Mutating a minibinder against a Sharpea abasic site processing protein

The binder covers a surface of the Sharpea abasic site processing protein where three stretches of chain meet. One is a helix running into an acidic loop, another is a short loop between two strands, and the third is a helix bearing hydrophobic side chains and a lysine.

Target sequence: MCGRYFIDRNIIDKLLEDMYDARIKPGDVHPGDFGIIASQKGYEVMQWGKPIGSKLVFNARSESVTTKPFFQDDFNKRRCVIFARSFYEWNQEKKQFRFHYPKNGMMLMGGLYDQAGHYVIITKPANNSMIAIHDRMPFLLAPGVMKDYLFDEEKAKALLKQKQPPLVNEAMDGQLSLFEV

Starting binder, 73 residues: MKKFSPGEALRLLEAILDEAKKLGSAEEVVEFLRNNPDFREISRQYSERQIKSWARMLGADEFIEQVRRVFRR

Predicted structure:
């Protein structure tokens, strides 16, 4: 399940513009960290992970998000979009892979949040571009449907069932530094 | 005072910006926004940042600067 994603300076500057928030930095975002999300209110900073007892729940499976009591009210009333350049997953040998769009465009991940400002990322079964490495992927939205997802409950439910775009990946081995800008 | 929900504000903003697309210059757009009663009311209820966020959500990035100019004098 997705437990780490990456945001860069370009995403931060584009979404937050004049707003400074010390909790938002370029780099990897982990559960418990703060991320930039879009809601019906515009762009906001919220914390990744919804507490339950001593545990932090940071994903919701698309297959049950509309029916599970822990998520259904949030999905019905408090949908959000999370922004990332890429995300990471590990195969069964614990080798790390970075996943992104072929042209490295900004990823919009569908999610939900609670009244306390905790968000989770919705996951779907992995498609053919990812299944060989990991069996789950984030619920990805095209930019053109963000409005529908945020503001229209019935369209949001329909979007949960749409096919996911293909992704490309690189292994995160000892040669990553040779490909940095 | 008339209050718009976020959904109502977004729909009104979409209509306003669709009309703004018909104007020929940035100056005409700024003047149009300043004099539009619905835009003025939205601007009273919601911040410049929220309105710019909504404009981006609507695919109306071309008007971000004009929105900023309406908030600044």

All structures and effects on binding described here come from computational prediction, not from laboratory measurement.

From helix 1 of the starting binder, P6 rests on target Q40, L10 lies against target K147 and F151, and E14 forms a salt bridge with that same lysine. From helix 4, R49 touches target M19, while K52 and R56 pair with target E17. Binder S53 sits against target G42 and Y43, W54 hydrogen bonds to the backbone of target Q40, and M57 meets target G42, M146 and L150. This design is the first running best, and each variant is built on the running best of the moment.

Relative to the starting design, P6N+L10F is predicted to favor complex formation. Both positions keep their target partners, with N6 on Q40 and F10 on K147 and F151. A phenyl ring may cover the lysine stem and the neighboring aromatic ring better than leucine does, but the mutations arrive together, so neither can claim the credit. Both are carried forward.

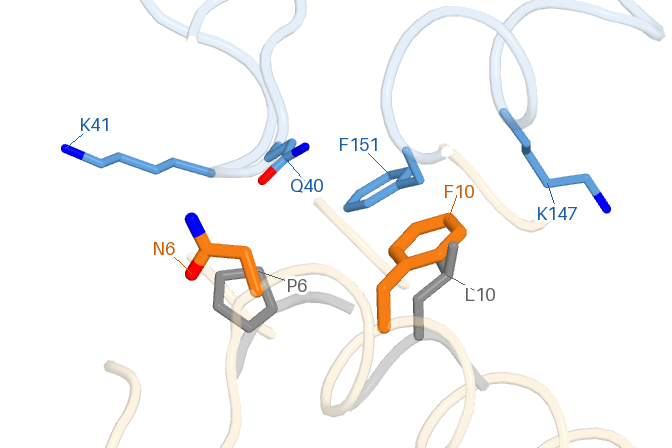
P6N+L10F beside target Q40, K41, K147 and F151, with old side chains in gray, new ones in orange and target residues in blue. Only one of the repeated predictions is pictured each time, with dashes for its possible hydrogen bonds; some don't hold up in repeat predictions, and the text doesn't count them.

If you make K52Y, predicted binding stays about where it is. In the running best, binder K52 pairs with target D18, whereas the tyrosine finds no lasting partner. Binder Q50 also loses a hydrogen bond to the backbone of target K41. These contacts appear dispensable here, but with nothing gained, K52 stays.

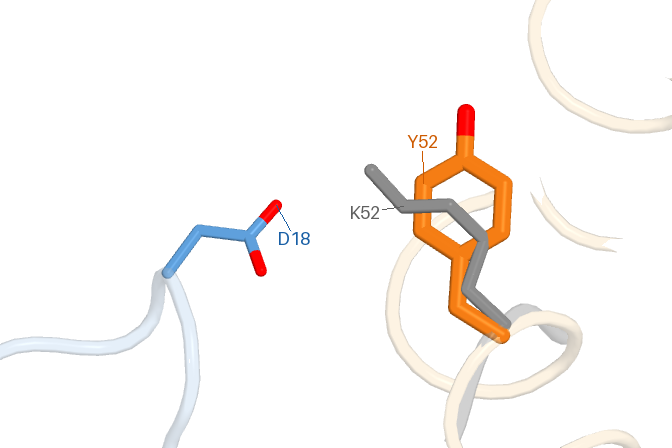
K52Y shown with target D18.

Checked computationally, M57N looks like a large downgrade. The methionine lies against target G42 and Y43 in the running best, and with asparagine the binder has no reliable placement. A short polar amide is probably a poor substitute for a nonpolar chain here, since burying it costs hydrogen bonds to water. The mutation is dropped.

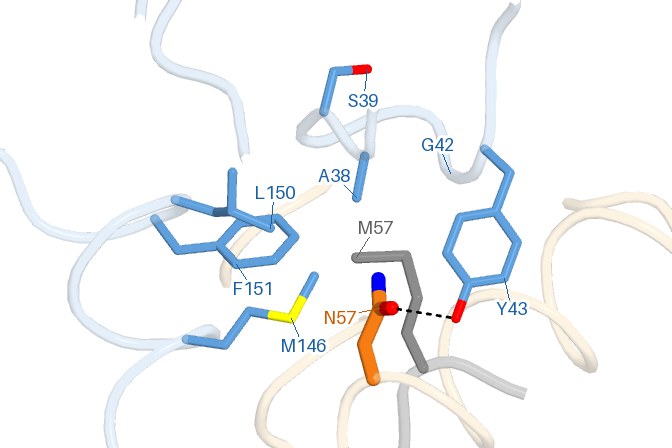
M57N among target G42, Y43, M146, L150 and F151.

N6K+W54N is expected to give a far poorer binder than the running best. Both original residues touch target Q40, and W54 also bonds to its backbone, but the variant's arrangement is too uncertain to assign contacts. Losing the large ring is a plausible cause, although the new lysine could also contribute. Neither mutation is kept.

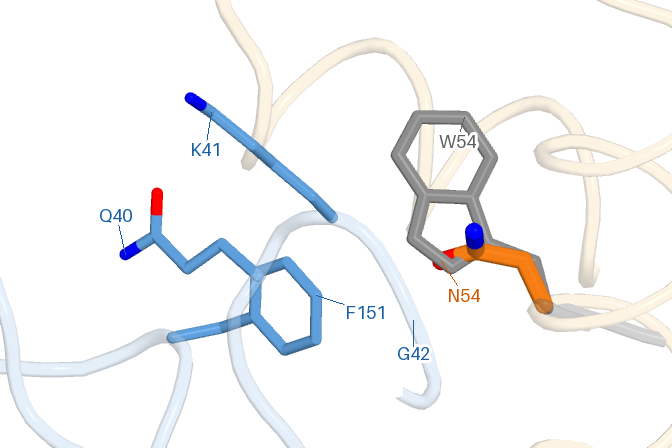
W54N, with the variant laid onto the earlier design's pose, near target Q40, K41, G42 and F151.

Compared with the running best, F10W seems in the prediction to disfavor complex formation. Phenylalanine fits against target K147 and F151, while tryptophan leaves the docking uncertain. Since both leucine and phenylalanine are accommodated, the double ring may simply be too bulky. F10 remains.

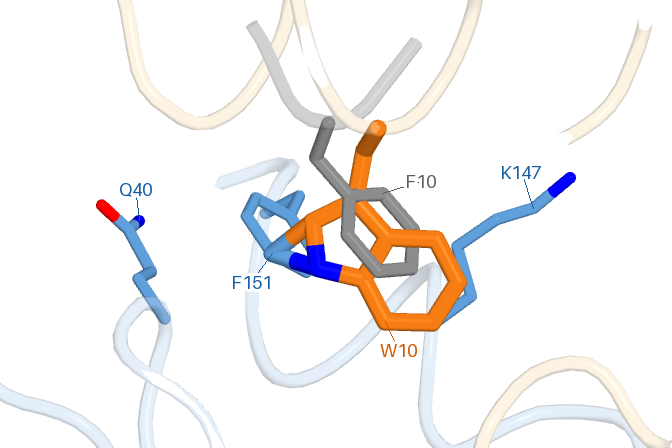
F10W next to target Q40, K147 and F151.

If you make R56W, modelled binding goes down. The arginine's salt bridge to target D18 gives way to contacts with target K14, Y43, M106 and M146. Elsewhere, binder K52 gains a salt bridge to target E17, and binder R72 gains one to target D18. A longer list of contacts therefore need not mean a better design. Position 56 may prefer a positive charge beside the acidic loop, and the arginine is retained.

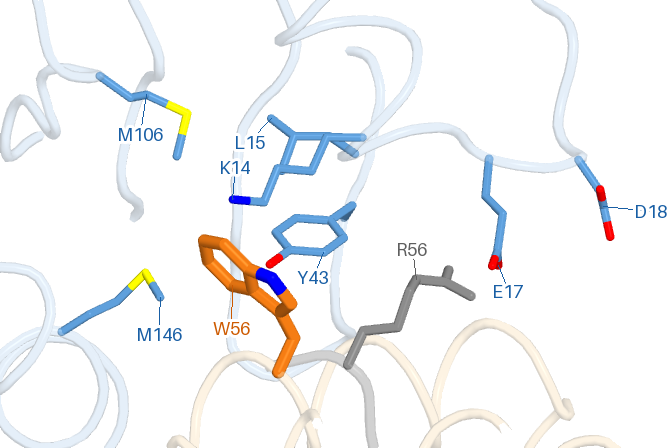
R56W with target K14, E17, D18, Y43, M106 and M146.

On computation, R49M+L58K looks like a major step down. Beforehand, binder R49 leans on target M19 and binder L58 only grazes target K147; afterward, no dependable complex emerges. A lysine at 58 might repel K147 or disturb the binder's own fold, and methionine removes the polar end of residue 49. These effects cannot be separated, and both mutations are discarded.

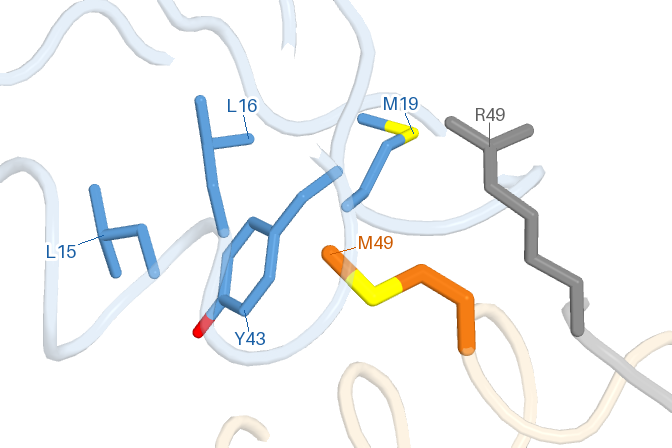
R49M near target L15, L16, M19 and Y43.

N6W+F10W is predicted to make a much weaker binder than the running best. Helix 1 previously meets target Q40, K147 and F151 through these positions, but now the binder's placement is unresolved. F10W is already unfavorable alone, and the larger drop suggests that tryptophan at 6 adds to the trouble, at least in this pairing. The running best stands.

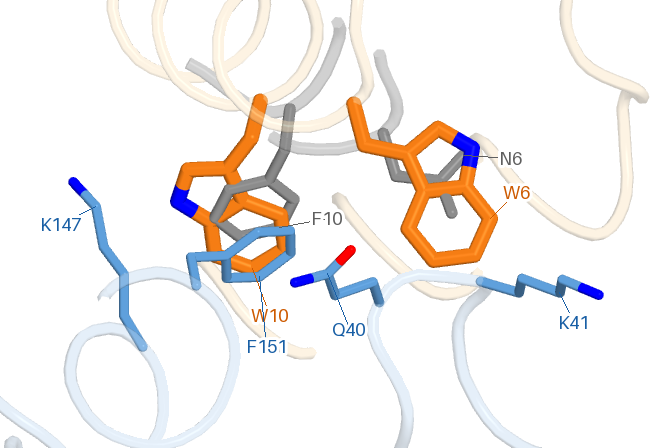
N6W+F10W alongside target Q40, K41, K147 and F151.

Relative to the running best, M57I is computed to favor complex formation. The side chain's contacts shift from target G42 and Y43 to M146, K147 and L150 on the target helix. Salt bridges also appear from binder K52 to target E17 and from binder R72 to target D18. Isoleucine preserves the nonpolar character that asparagine lacks, and its branched shape may seat better than flexible methionine. M57I joins the running best.

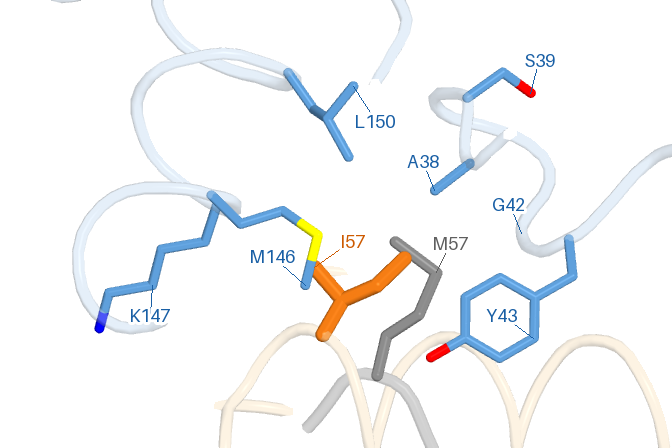
M57I among target G42, Y43, M146, K147 and L150.

Make R56K, and expected binding stays roughly level. Like the arginine in the current running best, lysine pairs with target E17 and touches Y43, and it adds a hydrogen bond to the backbone of target K14. Binder K52 switches from target E17 to D18, and binder I57 reaches target Y43. Together with the tryptophan result, this suggests that either long cationic side chain will serve. R56 stays in place.

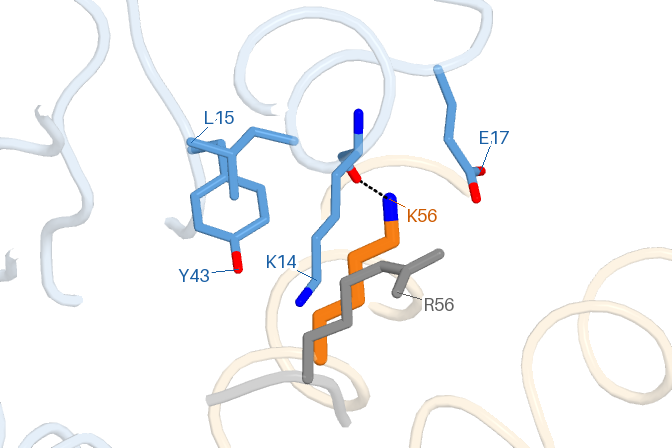
R56K beside target K14, L15, E17 and Y43.

Checked by prediction, R49H looks like an upgrade. Histidine keeps the contact with target M19 and adds a hydrogen bond to the backbone of target Y43, although binder Q50 stops resting on target K41. The compact ring seems to hold a polar nitrogen at a useful distance from the target strand. This variant becomes the running best.

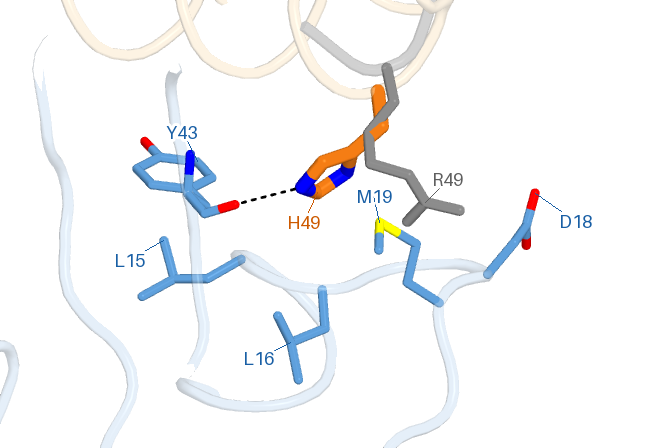
R49H with target L15, L16, D18, M19 and Y43.

H49L is predicted to give a far poorer binder than the running best. Leucine still touches target M19, and binder N6 picks up target K41, but the bond to the target Y43 backbone disappears. That loss may be only part of the explanation, because arginine is tolerated without the bond. The site seems to disfavor a purely nonpolar side chain, and H49 is kept.

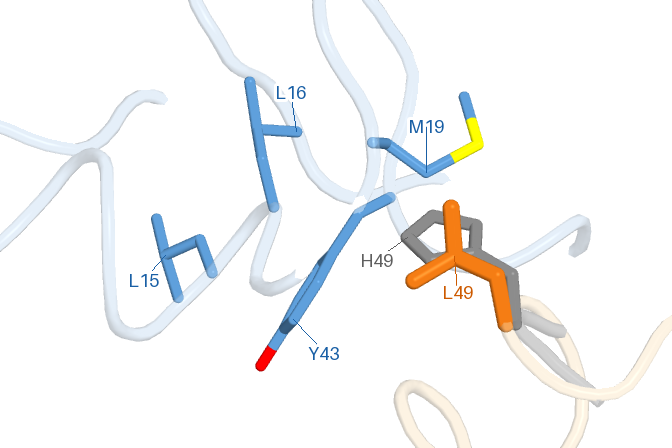
H49L against target L15, L16, M19 and Y43.

Against the running best, S53T is modelled as strongly disfavoring complex formation. Serine nestles against target G42 and Y43 and hydrogen bonds to the Y43 backbone, whereas the threonine variant has no well-defined binding mode. Threonine retains the hydroxyl, so its extra methyl group probably crowds this close approach or turns the hydroxyl away. Serine stays.

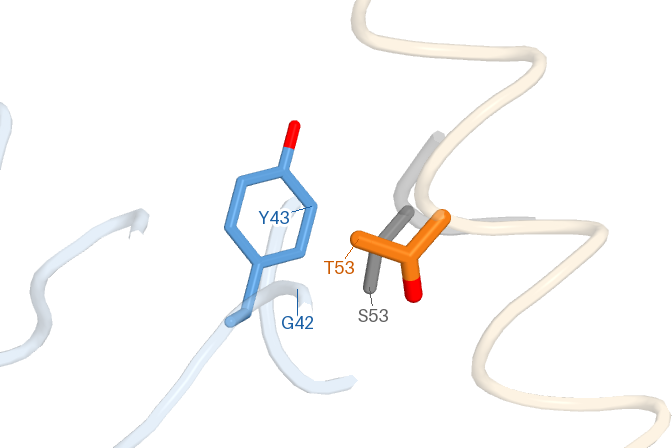
S53T next to target G42 and Y43.

If you make E14S+I57S, predicted binding falls sharply. The mutations remove the acid that pairs with target K147 and the nonpolar group lying on target M146, K147 and L150, and the complex can no longer be placed with confidence. The result agrees with the cost of a polar residue in M57N, but each serine's share is unknown. Neither is carried forward.

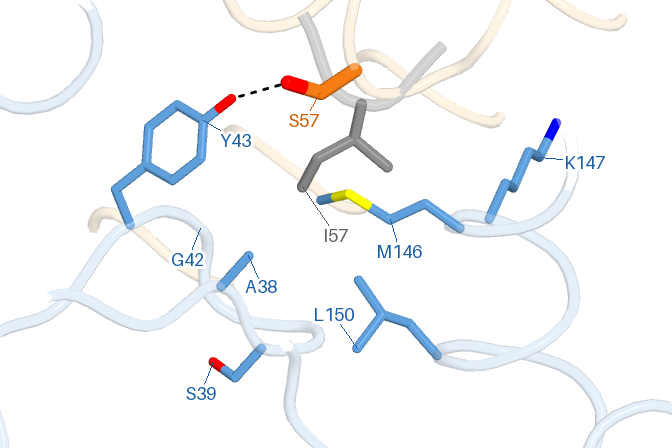
I57S among target G42, Y43, M146, K147 and L150.

In the computed comparison, W54Y looks like an improvement. Tyrosine, like tryptophan, hydrogen bonds to the backbone of target Q40, and it also lies against that residue, which tryptophan in the running best no longer does. The smaller ring may make it easier to satisfy both interactions at once. The mutation is adopted.

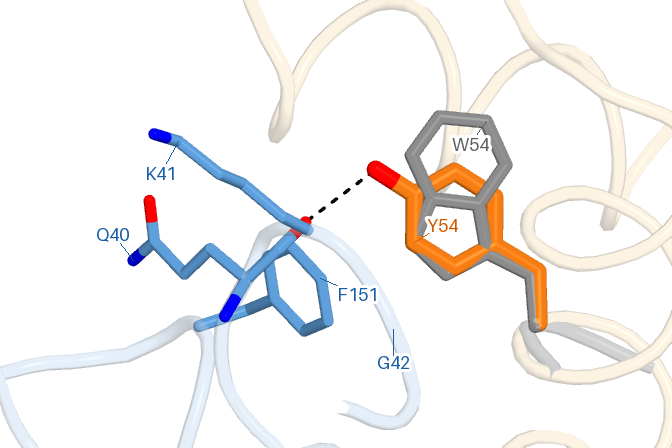
W54Y near target Q40, K41, G42 and F151.

The best design overall is P6N+L10F+R49H+W54Y+M57I. It is predicted to be a far better binder than the start, and its interface is modelled with confidence.

Final binder sequence: MKKFSNGEAFRLLEAILDEAKKLGSAEEVVEFLRNNPDFREISRQYSEHQIKSYARILGADEFIEQVRRVFRR

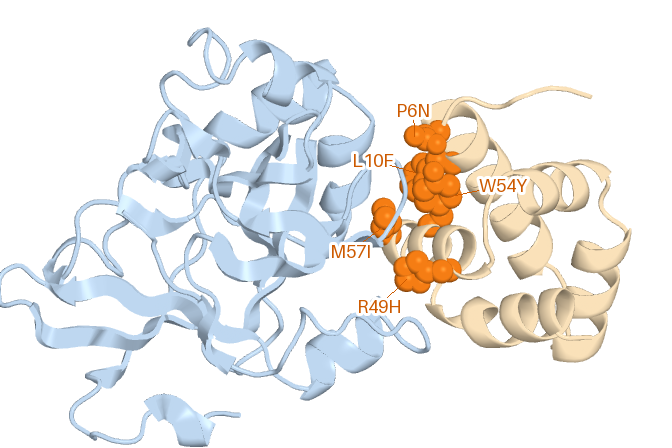
The whole final complex, with the target in pale blue, the binder in pale orange and side chains that differ from the start as orange spheres.

For this target, the predictions favor a binder that hydrogen bonds to the backbone from Q40 to Y43. Binder H49 and S53 engage target Y43, Q50 engages target K41, and Y54 engages target Q40, which binder N6 also touches. Beside these bonds, the predictions favor well-fitted nonpolar groups on the target helix: phenylalanine at binder position 10 against K147 and F151, and isoleucine at 57 against M146, K147 and L150.

Complementary charges complete the modelled interface, with binder E14 on target K147, binder K52, R56 and R68 on target E17, and binder R72 on target D18. Position 56 accepts arginine or lysine, while the charge at 52 seems less important. Like charges remain close between binder E48 and target D18 and between binder R56 and target K14, at an unknown cost. In the binder, the predictions argue against tryptophan at 10 or 56, leucine at 49, a small polar residue at 57, and even the single extra methyl group of threonine at 53.